The target was TsaE, a tRNA threonylcarbamoyladenosine biosynthesis protein from Actinomycetota.

Target sequence: MKTSVTSVEQMQQLGEKIGKILKPGDVVVLTGELAAGKTVLTQGIASAFGIENVTSPTFVISRIHKGVPNFIHIDAYRLLDSGVNSFTDLDFESYLPNSIFVIEWGADFVSTLTDQYLDIKISQGDNENSRNIEINGVGQRWADFKL

Starting minibinder, 75 residues: QEVITLVLLKNEKEKEMFKQIRVQLAKEKGYPNLEAMARVADGMLTEEFEESGTGRVVFIYEEFQRRLIEKYKQQ

The site on TsaE comprised a strand from I61 to H65, loop residues including F59, V60, K66 and D81, and helical residues including R78, S86, L90 and F92. All structures and binding outcomes here were computational estimates, and none was measured.

The starting design, which had no reliable predicted pose, served as the template, meaning the best design so far. The first candidate carried Y72→H in the binder's third helix, where no contacts could be assigned to the tyrosine. The change was predicted to be neutral. The smaller, more polar ring left the pose unresolved and was not kept.

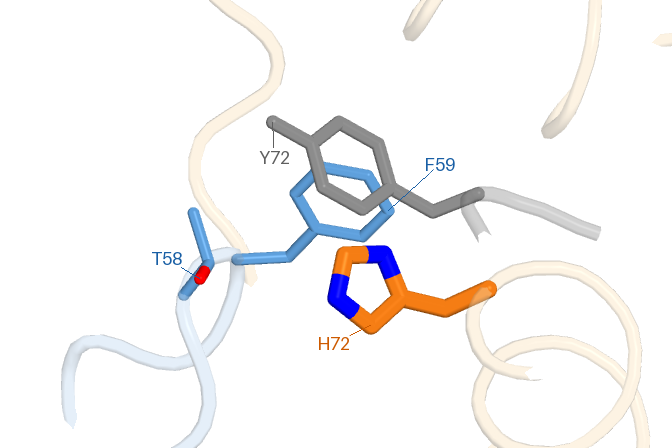
Y72→H with target T58 and F59, showing the old side chain in gray, the new one in orange and target residues in blue. Dashes in these pictures mark polar contacts in a single prediction; the text follows the consensus of the predictions, so the two can differ.

K13→E/M17→E/K29→N altered three first-helix residues, again with no assignable contacts. This candidate outperformed the template in silico by a wide margin and replaced it. A defined pose appeared, with binder E17 against target F59, while E13 and N29 made no lasting contact. Removing two lysines and adding two glutamates may have suited a site bearing R63, K66 and R78, though no single change could be credited.

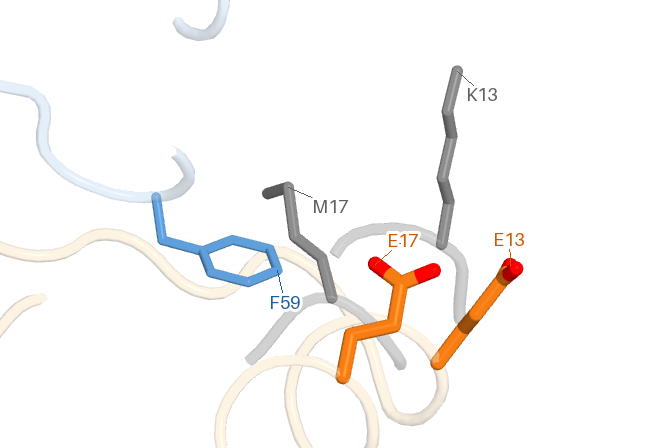
M17→E and K13→E with target F59, the old binder superposed on the new pose.

R22→M replaced a first-helix arginine that had no stable partner on the target. It was computed to be favorable and joined the template. M22 also stayed out of the interface, but binder L8 now rested against target R78. Shedding another positive charge may have helped indirectly, although the contacts at position 22 offered no explanation.

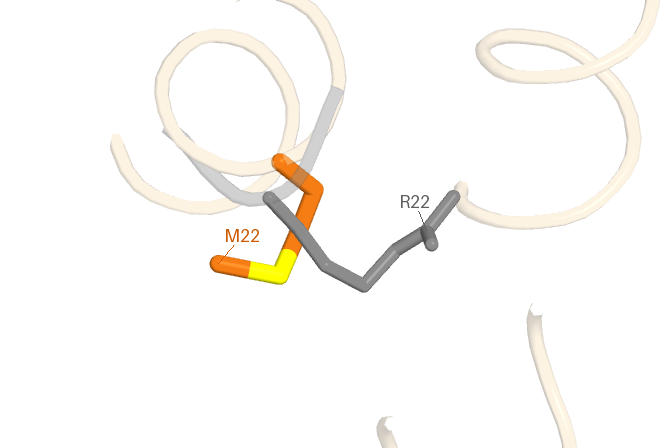
R22→M, with no target residue near enough to draw.

Next came L6→S/K10→W/E17→M. In the binder's first strand, L6 paired its backbone with target I61 and S62 and packed against both and F92. Binder K10, in a loop, hydrogen-bonded to the backbone of target R78 and formed a salt bridge with D81, while E17 touched target F59. The combination was predicted to be strongly deleterious. No dependable pose remained, plausibly because a hydrophobic anchor and a charge pair were removed together.

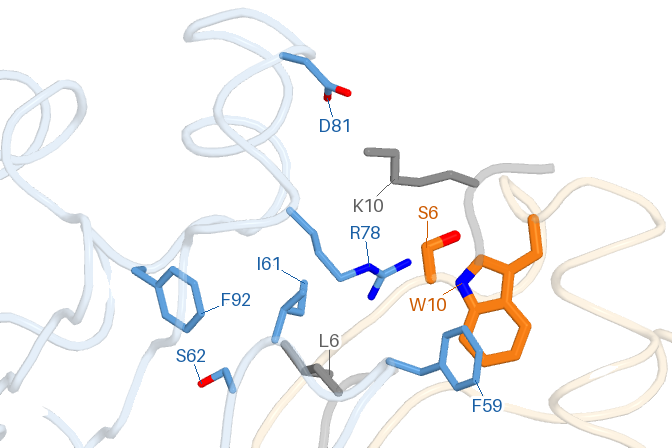
L6→S and K10→W overlaid on the template's pose, with target F59, I61, S62, R78, D81 and F92.

In I4→E/E51→K/R56→T, the original strand isoleucine paired its backbone with target I64, the second-helix glutamate had no steady partner, and the loop arginine grazed target S86. The candidate badly underperformed in silico. E4 kept the backbone pairing and added packing and a salt bridge with target K66, but the pose shifted and binder L8 no longer packed against target R78. Neither K51 nor T56 held a contact, so any harm from them was probably indirect.

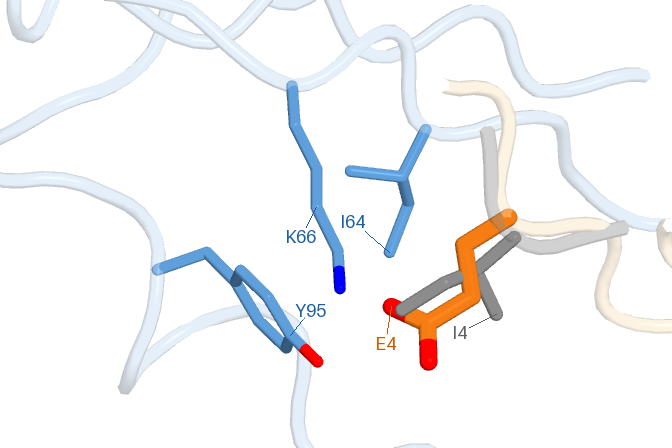
I4→E with target I64, K66 and Y95.

T5→S/E13→K/R39→K changed a strand threonine that lay against target V60 and R63 and hydrogen-bonded to the latter, plus two helical residues without stable contacts. It was computed to be highly unfavorable. S5 retained the hydrogen bond but lost the packing, and neither lysine engaged the target. The missing methyl group may have mattered, as may the return of positive charge at position 13.

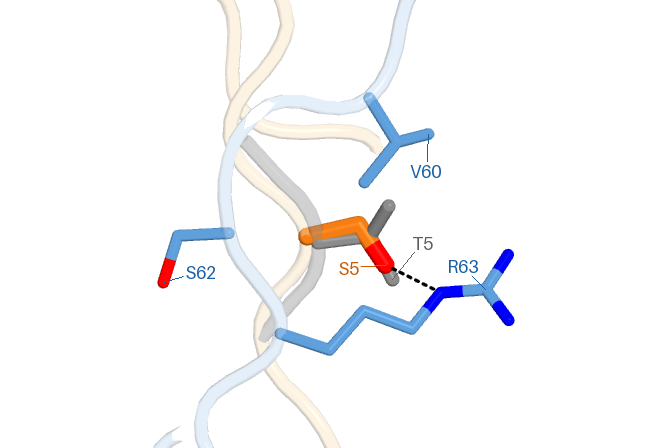
T5→S with target V60, S62 and R63.

I4→E/T5→S/L25→E revisited the isoleucine paired with target I64 and the threonine on target V60 and R63, along with a first-helix leucine outside the interface. The set was predicted to be harmless but no improvement, and the template stood. Binder E4 and E2 both formed salt bridges with target K66, S5 touched target V60 and hydrogen-bonded to R63, and E25 found no partner. Binder L6 traded packing on target S62 for L90, while binder K10 came near the like charge of target R78. Gains and losses may have cancelled. I4→E and T5→S were thus tolerable here, which cast suspicion on their earlier companions.

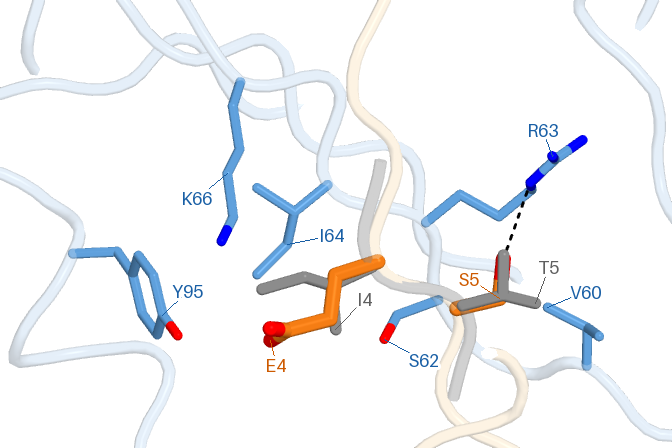
I4→E and T5→S with target V60, S62, R63, I64, K66 and Y95.

E14→W replaced a first-helix glutamate that leaned on target F59 and formed a salt bridge with R78. On its own, it was predicted to be very harmful. The binder could no longer be placed with confidence. Tryptophan could not supply the charge pair, and its bulk probably fitted poorly beside target F59.

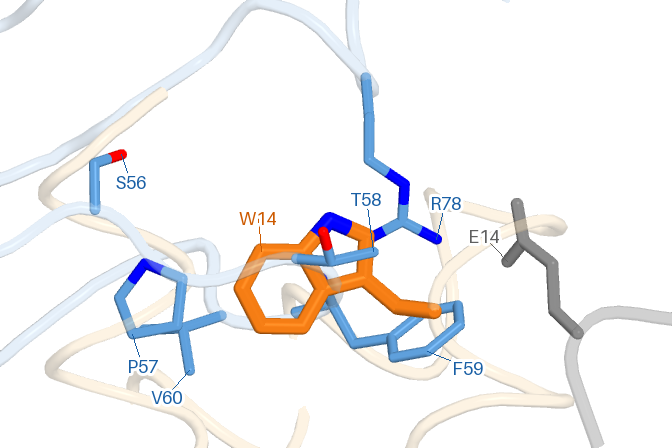
E14→W overlaid on the template's pose, with target S56 through V60 and R78.

V3→L/T5→L/F18→L put leucine at three positions. Binder V3 had packed against target R63 and H65, T5 against target V60 and R63, and first-helix F18 against target F59. In silico, the candidate underperformed severely. With no reliable pose, the cause was uncertain: larger side chains may have crowded the strand, while threonine's hydroxyl and phenylalanine's ring were also gone.

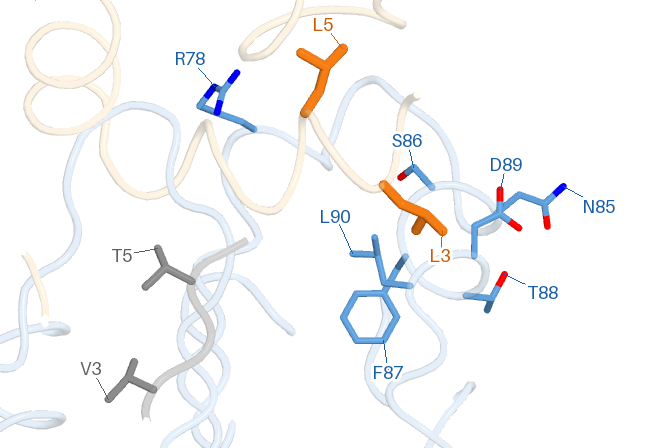
V3→L and T5→L overlaid on the template's pose, with target R78 and N85 through L90.

V40→I enlarged a second-helix residue that made no persistent target contact. The prediction was neutral, and valine was retained. I40 likewise stayed off the target, so the extra carbon presumably had little to influence.

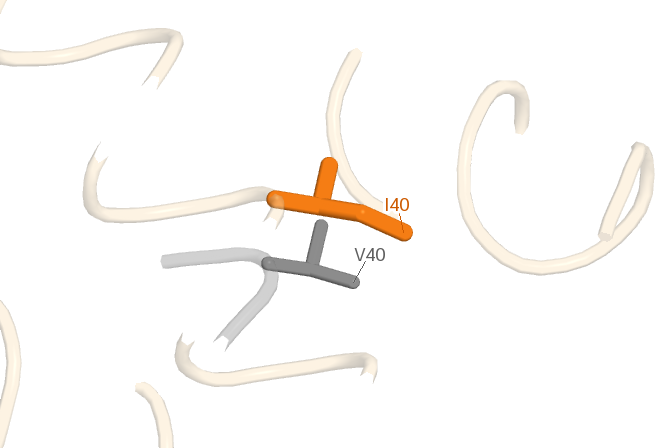
V40→I, with no target residue within drawing distance.

The changes V7→L/L8→W/R56→N followed. Binder V7 sat against target F59. L8 paired its backbone with target F59, packed against I61 and R78, and made a backbone hydrogen bond to R78, while binder R56 only brushed target S86. The trio was computed to be strongly unfavorable. It gave no trustworthy pose, perhaps because tryptophan was too large for the space between target I61 and R78, although that change was not isolated.

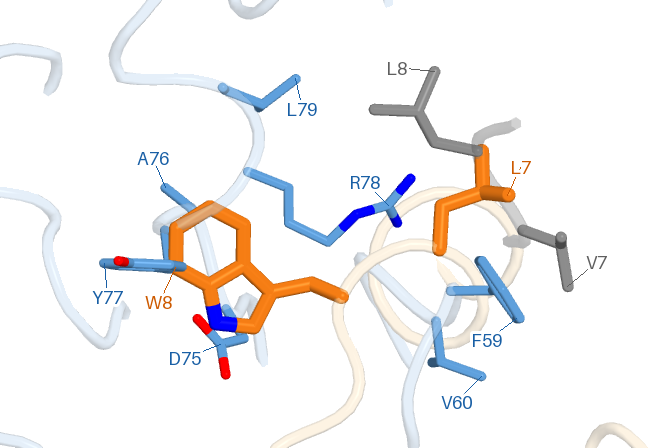
L8→W and V7→L overlaid on the template's pose, with target F59, V60 and D75 through L79.

E14→Q swapped the glutamate contacting target F59 and R78 for an amide of similar size. It was predicted to be deleterious, though less so than tryptophan. Q14 still packed against target F59, but a hydrogen bond replaced the salt bridge with R78. This suggested that the shape was enough to preserve the pose and that the negative charge added to predicted binding.

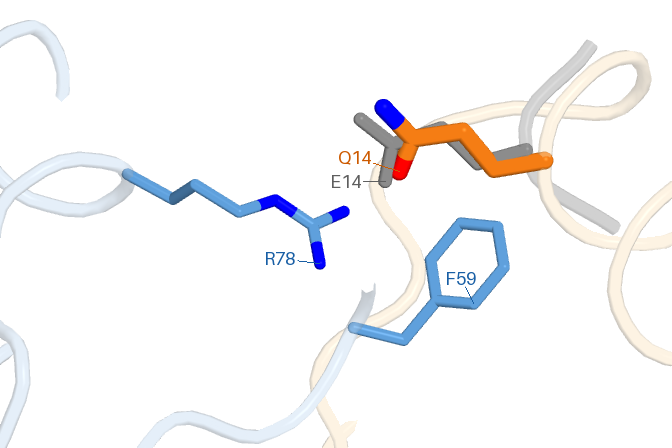
E14→Q with target F59 and R78.

E14→D/E17→D/I21→P changed three first-helix residues that all touched target F59, with E14 also pairing with target R78. The candidate greatly underperformed the template in silico. No clear pose survived, even though both charges were conserved. The shorter aspartates may have failed to reach their partners, and aspartate and especially proline tend to destabilize helices.

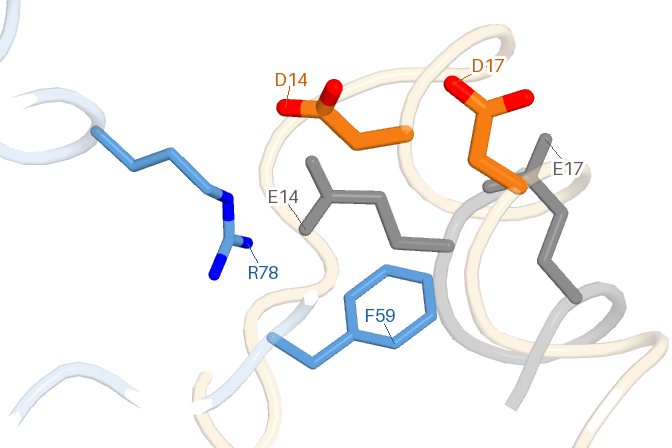
E14→D and E17→D overlaid on the template's pose, with target F59 and R78.

I4→L/L8→I/E14→Y involved the backbone partner of target I64, the leucine against target I61 and R78, and the glutamate on target F59 and R78. Together they were predicted to be markedly harmful. The pose became indeterminate. As with tryptophan, an aromatic ring at position 14 removed the charge and added bulk, a plausible cause, though altered branching in the strand could have contributed.

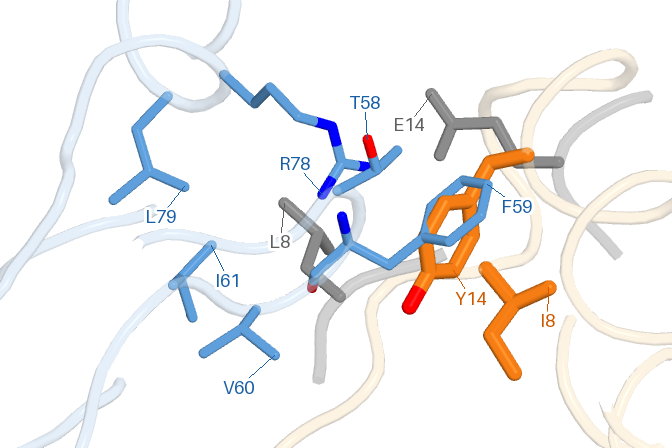
L8→I and E14→Y overlaid on the template's pose, with target T58 through I61, R78 and L79.

L9→V shortened a first-strand leucine that rested on target F59. It performed about level with the template in silico and was not adopted. V9 only skimmed target F59, while binder V58 gained packing against target I61. Either the new contact compensated, or close packing at position 9 mattered little.

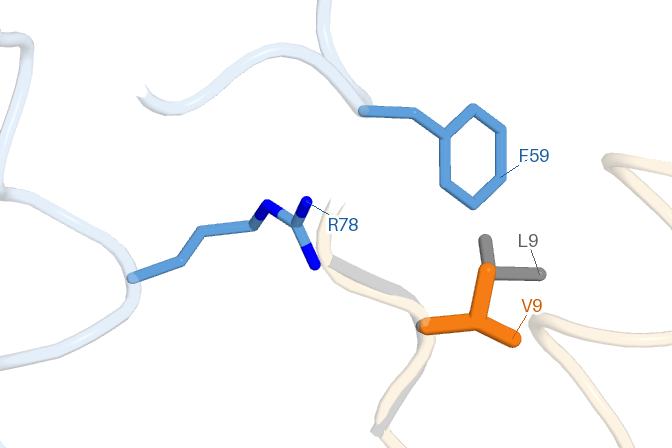
L9→V with target F59 and R78.

F18→N exchanged the helical phenylalanine on target F59 for a small polar residue. This single change was computed to be highly unfavorable. The binder had no settled placement, suggesting that the ring was important for covering target F59, supporting the binder's fold, or both. The earlier candidate containing F18→L was consistent with that reading.

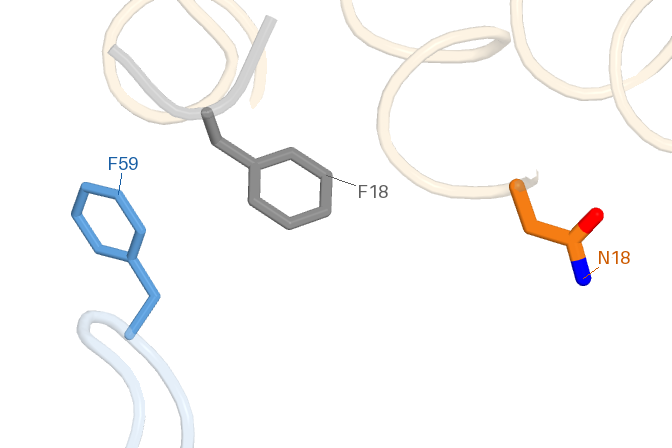
F18→N overlaid on the template's pose, with target F59.

In E2→V/T5→S/L9→W, the loop glutamate had made backbone and packing contacts with target K66, the threonine had touched target V60 and R63, and the leucine had lain on target F59. A large deleterious effect was predicted. V2 preserved both contacts, but S5 merely grazed target V60, S62 and R63, without its hydrogen bond, and W9 left target F59 for a faint contact with R78. Since serine at 5 and valine at 9 had each been tolerated in another candidate, tryptophan's bulk or the combined loosening seemed the likelier cause.

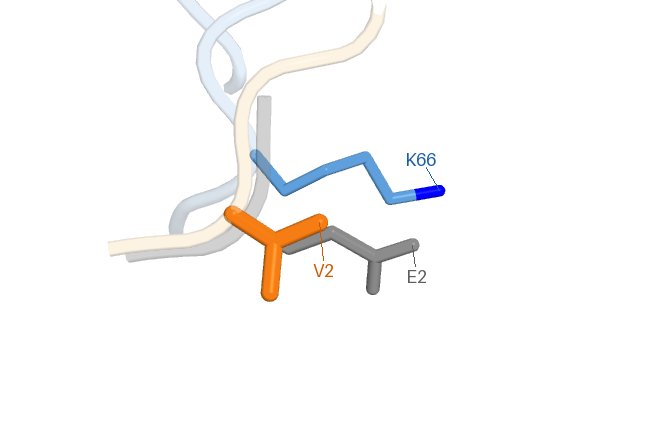
E2→V with target K66.

E2→W/V3→F/L6→W introduced aromatics where the binder had contacted target K66, target R63 and H65, and target I61, S62 and F92, respectively. The candidate underperformed heavily in silico. No credible pose was found, possibly because the large rings kept the two strands from approaching closely enough to pair.

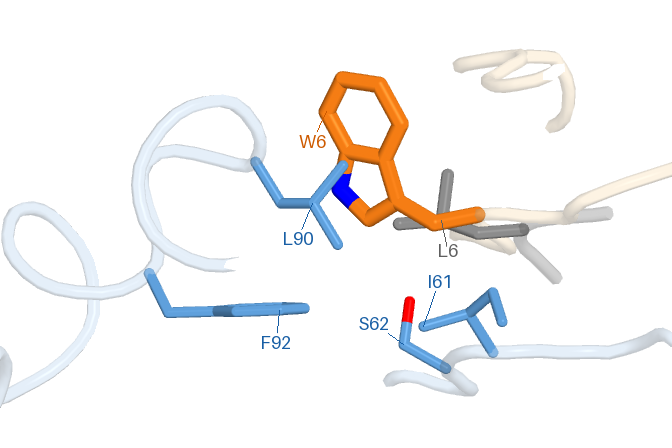
L6→W with target I61, S62, L90 and F92.

The best design overall carried K13→E/M17→E/R22→M/K29→N. It far outperformed the starting design in silico and had a confidently predicted interface.

Final sequence: QEVITLVLLKNEEEKEEFKQIMVQLAKENGYPNLEAMARVADGMLTEEFEESGTGRVVFIYEEFQRRLIEKYKQQ

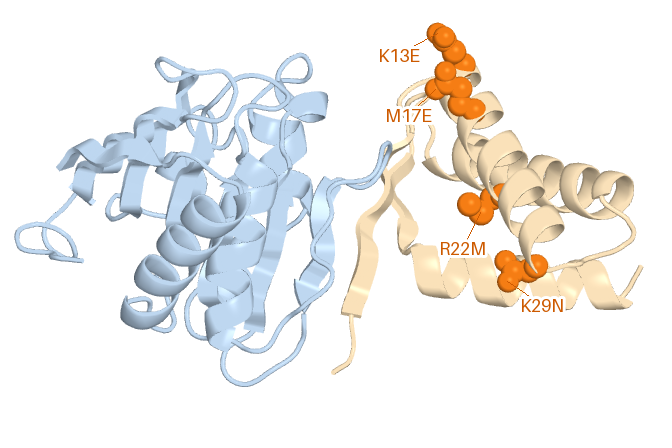
The whole final complex, with the target in pale blue, the binder in pale orange and side chains that differ from the start as orange spheres.

The predictions favored a binder that paired its backbone along target F59 to K66, through binder positions 2, 4, 6 and 8. Modest side chains suited this stretch: V3 against target R63 and H65, T5 offering packing and a hydrogen bond to target R63, L6 against target I61 and F92, and L8 against target I61 and R78. Binder V7, L9, E14, E17, F18 and I21 gathered around target F59, and binder V58 covered target L90.

The clearest single-change evidence favored phenylalanine at binder position 18 and a glutamate at 14 to pair with target R78. Binder K10 supplied another salt bridge, to target D81, but was never tested alone. Away from the contacts, less positive charge on the first helix accompanied both improvements. The predictions argued against losing the charge at 14 or the ring at 18 and, less certainly because those changes came in groups, against bulky aromatics along the pairing strand or helix-weakening residues facing target F59.